The target is a bacterial DUF2200 domain-containing protein: MDQVIEWLTGYDEKRLKELIDEKVTFETFFQNASLNPNAHLITGVICGYRVEEIENPLTQQVRYLDKLVDELAKGRKMEKILRVA

The starting binder is a nanobody (VHH): EVQLVESGGGLVQPGGSLTLSCAASGFTFDNYMYAWYRQAPGKKRELVAGIYGDYLALYMDSVKGRFTISRDNAKNSVYLQMNSLRAEDTAVYYCATDVERDGDGLSVWGQGTLVTVSS

A model of the two together, with the target as the first chain:
């Protein structure tokens, strides 16, 4: 799971551990992130909405994380989870 | 079949506390994420808190410092500890996970538990 989060957000292991210990908000977590440029390749339906069609940036970023974590939980191969252009 | 059942809602006074519980069944609970959402009358359902694995907990600004999400894998359960409750926290609270990832994926939601904060 750390690998997925680091890919999406650009955080390294040290920074991710700090944010976990601080129990930061979604807003802070994504505001400080360097979102992976391939995040737009994350598509599909989450909670009744297509992720690629979400207009609110924070909501979309949260859904990107939700989608990738769900794929990991369902056993999708890491090379399929980490989108490549 | 995946099922989530919420409980613990009720009527509380402002400043009070409640603990919501979400019991999961029908799948391997080591699913990597769970979330609490809420829906107030006349409003859209909104995210409250999410837990990713058993270590990354994130909160919306509106509940930071007042609510705590946690999970207990031995009991297949997720919790929302709500402290310092306010009238604007009045809503039906839902726990959710996502077991679909392709096409018209479906989220798994519980039936909801009503929290009313009123004098």
């Amino acid at each position: 799971m750390d690998q997925v989060i680091e890919w999406l957000t650009g955080y390294d292991e040290k920074r991710l551990k700090e944010l976990i210990d601080e129990k930061v908000t979604f807003e802070t977590f994504f505001q400080n992130a360097s979102l992976n440029p391939n995040a737009h390749l994350i598509t599909g339906v989450i909670c009744g909405y297509r992720v690629e069609e979400i207009e609110n940036p924070l909501t979309q970023q949260v859904r990107y994380l939700d989608k990738l974590v769900d794929e990991l939980a369902k056993g999708r191969k890491m090379e399929k989870i980490l989108r490549v252009a | 079949e995946v099922q989530l059942v919420e409980s613990g809602g009720g009527l509380v006074q402002p400043g009070g506390s409640l603990t919501l519980s979400c019991a999961a069944s029908g799948f391997t609970f080591d699913n990597y994420m769970y979330a609490w959402y809420r829906q107030a009358p006349g409003k859209k359902r909104e995210l409250v808190a999410g837990i990713y694995g058993d270590y990354l907990a994130l909160y919306m600004d509106s509940v930071k410092g007042r609510f705590t999400i946690s999970r207990d894998n031995a009991k297949n359960s997720v919790y929302l500890q709500m402290n310092s409750l306010r009238a604007e926290d009045t809503a039906v609270y839902y726990c959710a996970t996502d077991v679909e990832r392709d096409g018209d994926g479906l989220s798994v939601w519980g039936q909801g538990t009503l929290v009313t904060v009123s004098s």

The site combines helices and loops. The binder's CDR2 covers a hydrophobic patch formed by target I20, V24, F26, F29 and L65. CDR1 meets the helix bearing target D66, V69 and A73, while CDR3 lies by the target's I46–C47 loop and its charged D70 and K74.

Numbering is sequential along each chain and follows no antibody scheme. Each round alters the template, meaning the best design so far. All structures, and all gains, losses and ties in binding, are computed rather than measured.

## Round 1: A57E/R101K

Binder A57 in CDR2 grazes target V24, and R101 in CDR3 rests against target K74. With both changed, predicted binding is about the same, and the starting design remains the template. E57 forms a salt bridge with target K23, while K101 has no lasting contact. The gain and loss may cancel, or both may matter little.

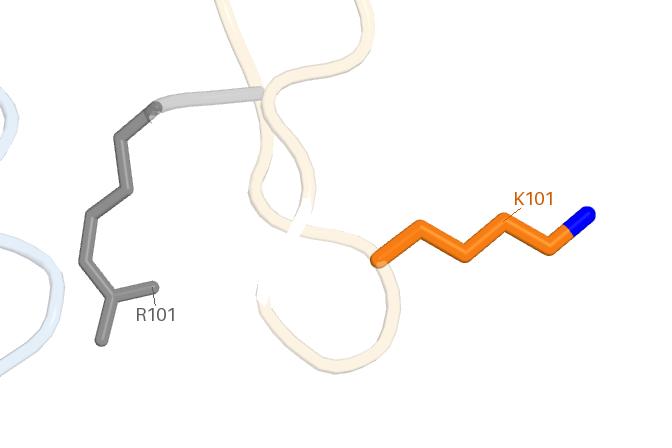
R101K, with the old binder laid onto the new pose, shows the old side chain in gray and the new in orange; target residues, blue in other close-ups, are too distant to be drawn. The close-ups each come from a single predicted structure, whose polar contacts are dashed; the text follows the consensus of the predictions, so the two can differ.

## Round 2: M33Q

In CDR1, M33 lies against target D66 and V69. The glutamine variant is predicted to bind worse and is set aside. It cannot be placed reliably on the target, so its contacts are unknown. A polar amide is probably a poor substitute for methionine beside the nonpolar V69.

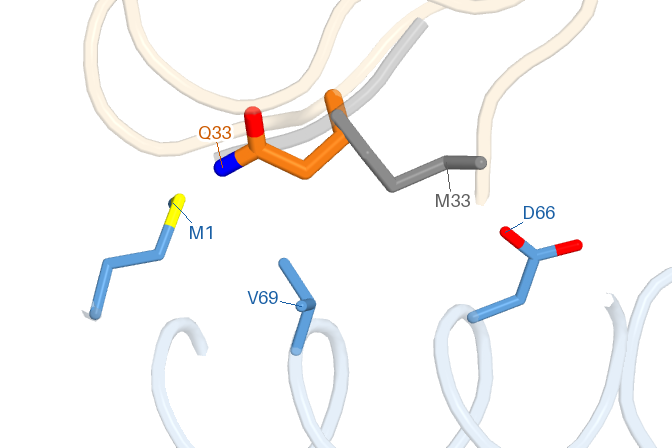
M33Q is shown with target M1, D66 and V69.

## Round 3: Y55L/L58K

Both changes fall in CDR2, where Y55 touches target M1 and I20 and hydrogen-bonds to D2, and L58 sits among target V24, F26 and F29. The pair is predicted to bind far worse, leaving the template as it is. No dependable pose emerges. Burying a lysine charge in the hydrophobic patch is a plausible cause, but leucine at 55 also lacks tyrosine's hydroxyl, and the effects cannot be separated.

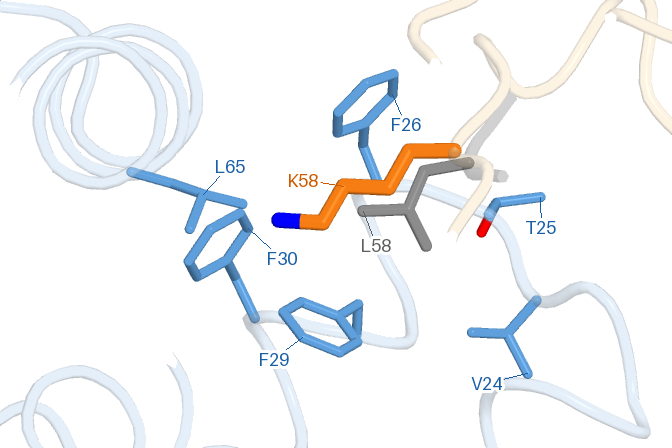
L58K, with the variant laid onto the earlier pose, is shown with target V24, F26, F29 and L65.

## Round 4: M33L/Y59W

Binder M33 contacts target D66 and V69, while Y59 in CDR2 shares a backbone-to-backbone hydrogen bond with target F26. This variant is predicted to bind better and becomes the template.

L33 touches target I46 and D66. W59 keeps the backbone bond and adds contact with target K23 and T25, and binder Y55 gains packing against target D2, I5 and L16. Broader CDR2 packing may explain the improvement, although this round cannot assign it to either change.

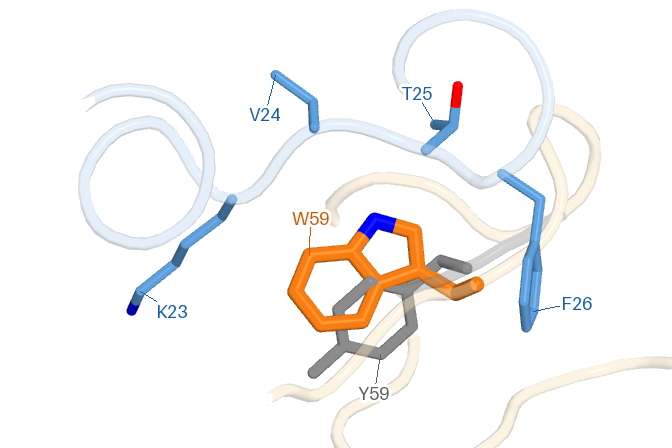
Y59W is shown with target K23, V24, T25 and F26.

## Round 5: Y55P/T97F

Binder Y55 now spans target M1, D2, I5, L16 and I20, with its hydrogen bond to D2, whereas T97 in CDR3 only brushes target C47. The result is predicted to bind worse, and neither change is kept. P55 reaches only target I20, and F97 finds no stable partner. Losing the tyrosine's ring and hydroxyl is a likely cost, though the bulky F97 could also disturb CDR3, where D98 loses a hydrogen bond to the target C47 backbone.

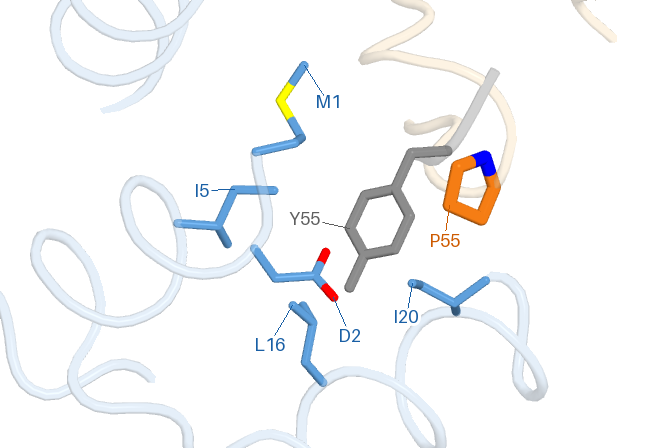
Y55P is shown with target M1, D2, I5, L16 and I20.

## Round 6: Y32R

In the template, Y32 of CDR1 lies against target M1, V69, L72 and A73. With arginine here the design is predicted to bind better, and the change is carried forward.

R32 itself only skims target D70, A73 and K74. The gains appear elsewhere in the binder: L33 meets target D70, D98 forms a salt bridge with target K74, and framework W109 hydrogen-bonds to the target C47 backbone. Replacing the tyrosine may let these neighbors settle more favorably.

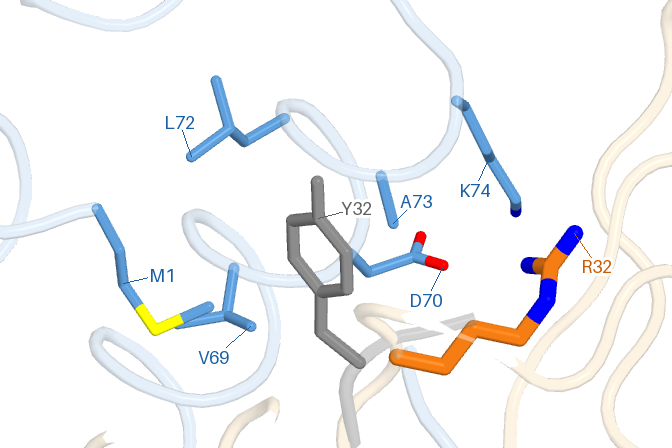
Y32R is shown with target M1, V69, D70, L72, A73 and K74.

## Round 7: S107A

S107 in CDR3 touches target C47 and hydrogen-bonds to the backbone of C47 and G48. Alanine gives a variant predicted to bind worse, so serine stays. A107 still touches C47 but has no hydroxyl to offer, and binder W109 loses its hold on target C47 and Y49. The hydroxyl appears to fasten this stretch of the binder to the target loop.

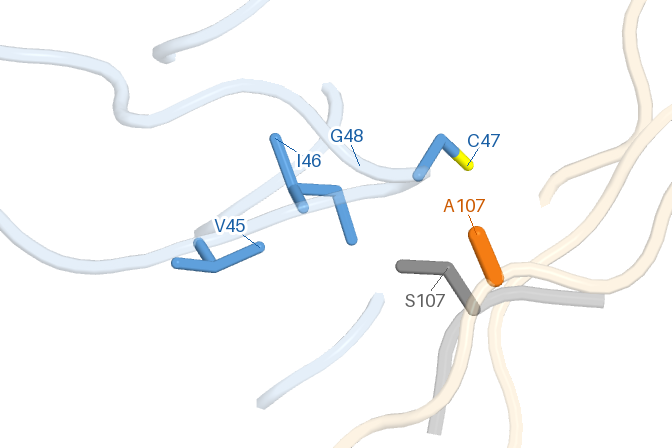
S107A is shown with target V45, I46, C47 and G48.

## Round 8: S107D

The same serine, bonded to the backbone of target C47 and G48, becomes aspartate. This design is also predicted to bind worse and is dropped. D107 makes no persistent contact, and packing is lost between binder L33 and target I46 and D70, and between binder Y37 and target R63. Polarity alone seems insufficient: aspartate is larger, charged and normally unable to donate a side-chain hydrogen bond.

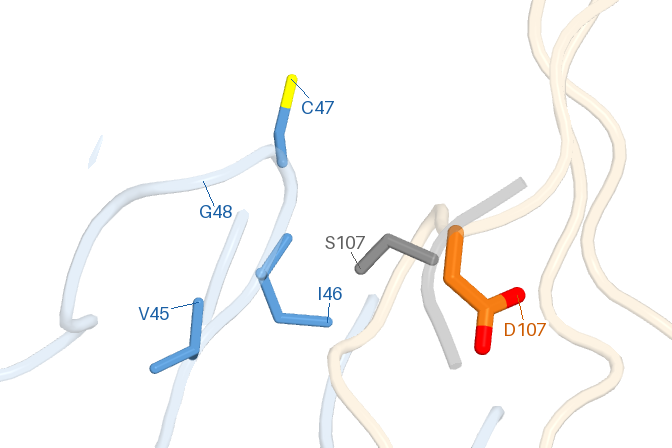
S107D is shown beside the target loop from V45 to G48.

## Round 9: W59Y/R101E

Binder W59 rests on target K23 and T25 and bonds to the F26 backbone, while R101 has no regular partner in this template. The combination is predicted to bind worse, and the template stands. Y59 retains only the backbone bond, and E101 grazes target K74 without forming a salt bridge. Either change could be responsible on this evidence.

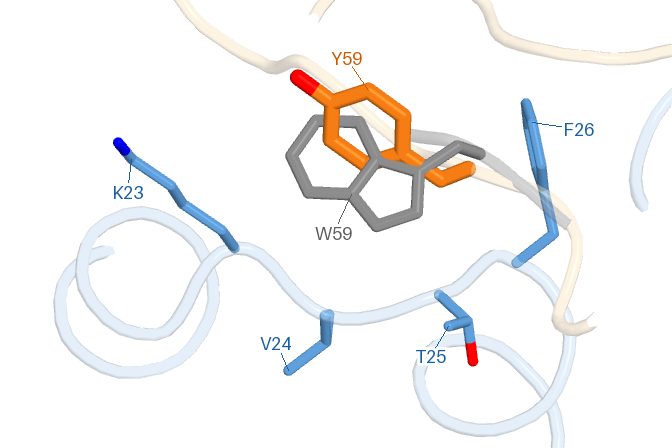
W59Y is shown with target K23, V24, T25 and F26.

## Round 10: L58I/S107A

Binder L58 fits against target V24, F26 and F29, and S107 bonds to the backbone of target C47 and G48. Predicted to bind far worse, the variant is discarded. Its pose is too uncertain to yield contacts. Since S107A alone costs less on the same template, L58I probably adds to the damage. Isoleucine branches closer to the backbone than leucine, suggesting that this patch selects for shape as well as hydrophobicity.

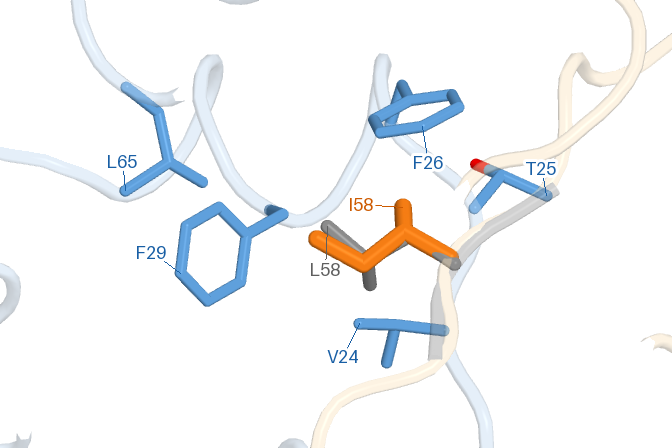
L58I is shown with target V24, T25, F26, F29 and L65.

## Round 11: D98L

D98 in CDR3 touches target I46, hydrogen-bonds to the C47 backbone and pairs with K74, but sits near the like charge of D70. The leucine variant is predicted to bind worse, so aspartate is retained. L98 lies against target I46 and D70, and binder L33 and Y37 lose some packing. The lost hydrogen bond and salt bridge apparently outweigh any relief from repulsion.

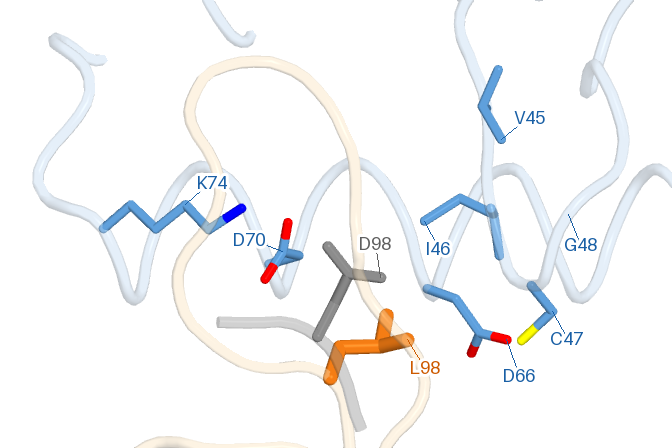
D98L is shown with target I46, C47, D70 and K74.

## Round 12: R32H

Binder R32 makes only glancing contact with target D70, A73 and K74. With histidine, the design is predicted to bind about equally well, and the template keeps arginine. H32 just brushes target A73, while contacts elsewhere shift in both directions. The tie suggests that the gain in round 6 owes more to removing tyrosine than to adding a positive charge.

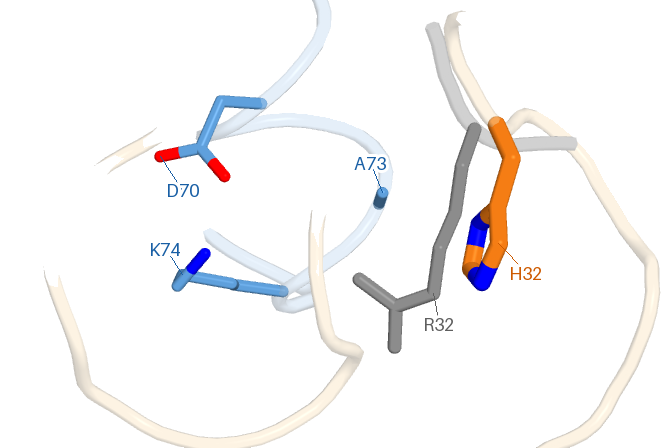
R32H is shown with target D70, A73 and K74.

## Round 13: L56F

In CDR2, L56 sits against target I20 and F29. Phenylalanine yields a design predicted to bind worse and is not adopted. F56 keeps I20 but trades F29 for I5. Farther away, binder L33 loses target D70, and D98 loses its salt bridge with target K74. The larger, stiffer side chain may nudge the whole binder out of position.

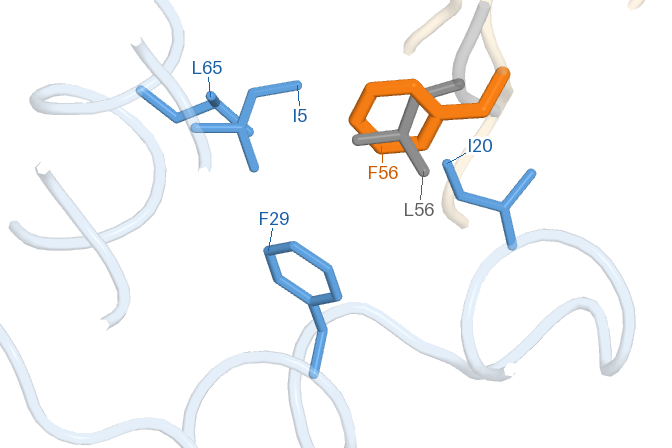
L56F is shown with target I5, I20, F29 and L65.

## Round 14: W59T

Threonine replaces the binder tryptophan that covers target K23 and T25 and bonds to the F26 backbone. Predicted binding is essentially unchanged, and W59 stays in the template. T59 keeps only the backbone bond, so the large ring is evidently dispensable. New contacts from binder D104 and G105 to target V45 may compensate, although L33 and Y37 lose some of theirs.

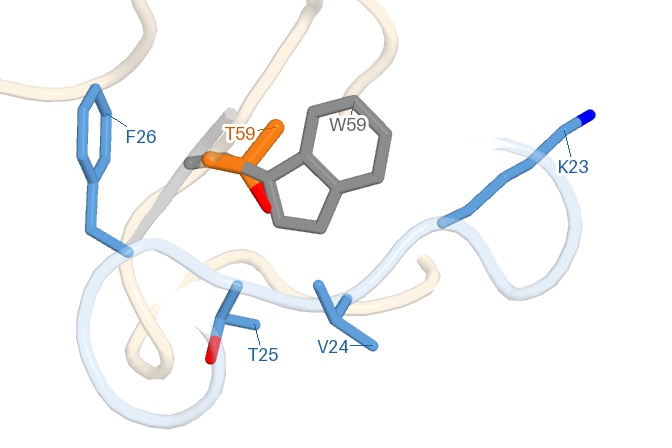
W59T is shown with target K23, V24, T25 and F26.

## Round 15: W59Y

Binder W59, with the same contacts to target K23, T25 and F26, now reverts to tyrosine on its own. The variant is predicted to bind worse, and tryptophan remains. Y59 preserves only the backbone bond, and this change could account for round 9 without R101E. Yet threonine gives up the same packing with no predicted penalty, so the contacts do not explain why tyrosine fares worse.

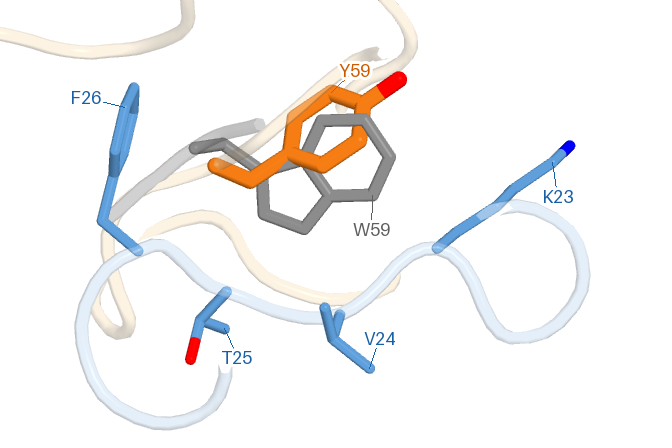
W59Y is shown beside target residues K23 to F26.

## Round 16: L33M/G105D

Binder L33 touches target I46, D66 and D70, while G105 in CDR3 scarcely reaches target K74. Together the changes give a design predicted to bind better, and both enter the template.

The restored M33 lies against target C47, D66 and V69. D105 forms salt bridges with target K67, K74 and R76, despite the nearby negative charge of D70. A carboxylate facing this basic cluster is a plausible source of the gain, but neither change is tested alone.

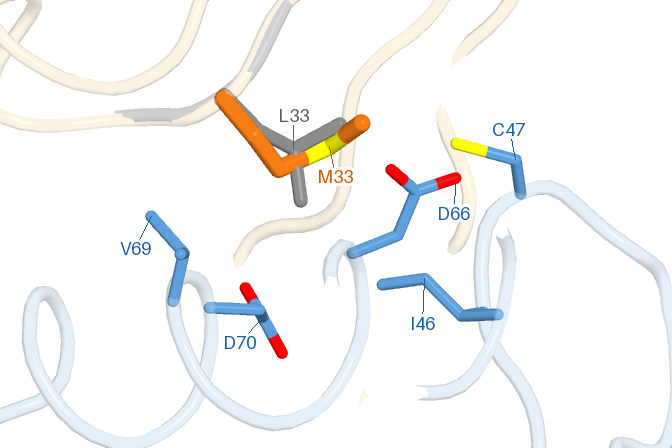
L33M is shown with target I46, C47, D66, V69 and D70.

## Round 17: D98W

Binder D98 still touches target I46, bonds to the C47 backbone and pairs with K74. With tryptophan in its place, the design is predicted to bind far worse, and the change is rejected. W98 lies against target I46, C47 and D66 and hydrogen-bonds to D66, but the aspartate's polar links are gone, as is the backbone bond from binder V99 to target K74. As with leucine, new packing seems a poor exchange, and the extra bulk may deepen the loss.

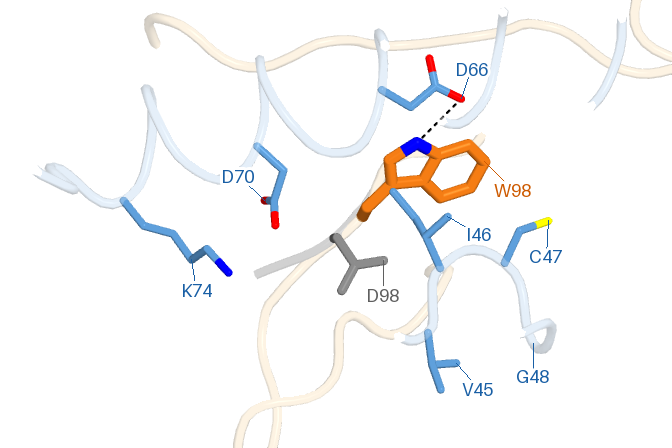
D98W is shown with target I46, C47, D66, D70 and K74.

## The resulting design

The best design overall is that of round 16, which differs from the start by Y32R/Y59W/G105D. It is predicted to bind far better than the start, and its modelled interface carries moderate confidence.

Its sequence is: EVQLVESGGGLVQPGGSLTLSCAASGFTFDNRMYAWYRQAPGKKRELVAGIYGDYLALWMDSVKGRFTISRDNAKNSVYLQMNSLRAEDTAVYYCATDVERDGDDLSVWGQGTLVTVSS

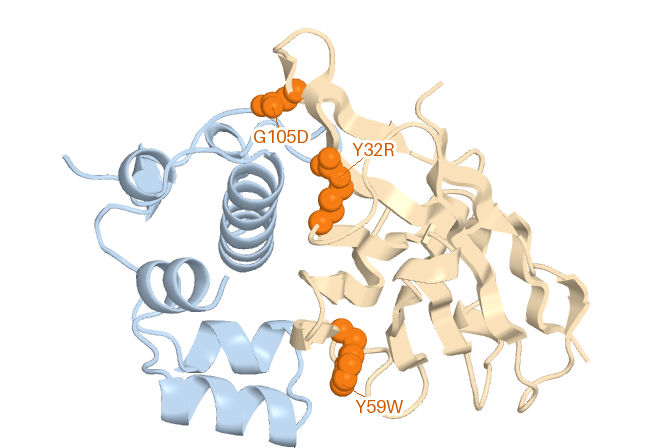
The whole final complex is shown with the target in pale blue, the binder in pale orange and the side chains of Y32R/Y59W/G105D as orange spheres.

## What this target wants

At the target's hydrophobic patch, the predictions favor leucine at binder positions 56 and 58 and tyrosine at 55, although the evidence for 55 and 58 comes from paired changes. Binder position 59 bonds to target F26 through its backbone and does better with tryptophan or threonine than with tyrosine. In CDR1, position 33 suits methionine or leucine, and 32 suits arginine or histidine over tyrosine. Binder Y37 and Y52 hydrogen-bond to target R63 and D66 respectively, but neither is varied.

In CDR3, the predictions favor well-placed polar groups: serine at 107 for the backbone of target C47 and G48, aspartate at 98 for target C47 and K74, and probably aspartate at 105 for target K67, K74 and R76.

They argue against glutamine at 33, phenylalanine at 56, hydrophobic replacements at 98, and alanine or aspartate at 107. Lysine or isoleucine at 58 and leucine or proline at 55 also look best avoided. Overall, the predictions reward closely fitted nonpolar side chains around target F26, with matched hydrogen bonds and charges around target C47 and K74.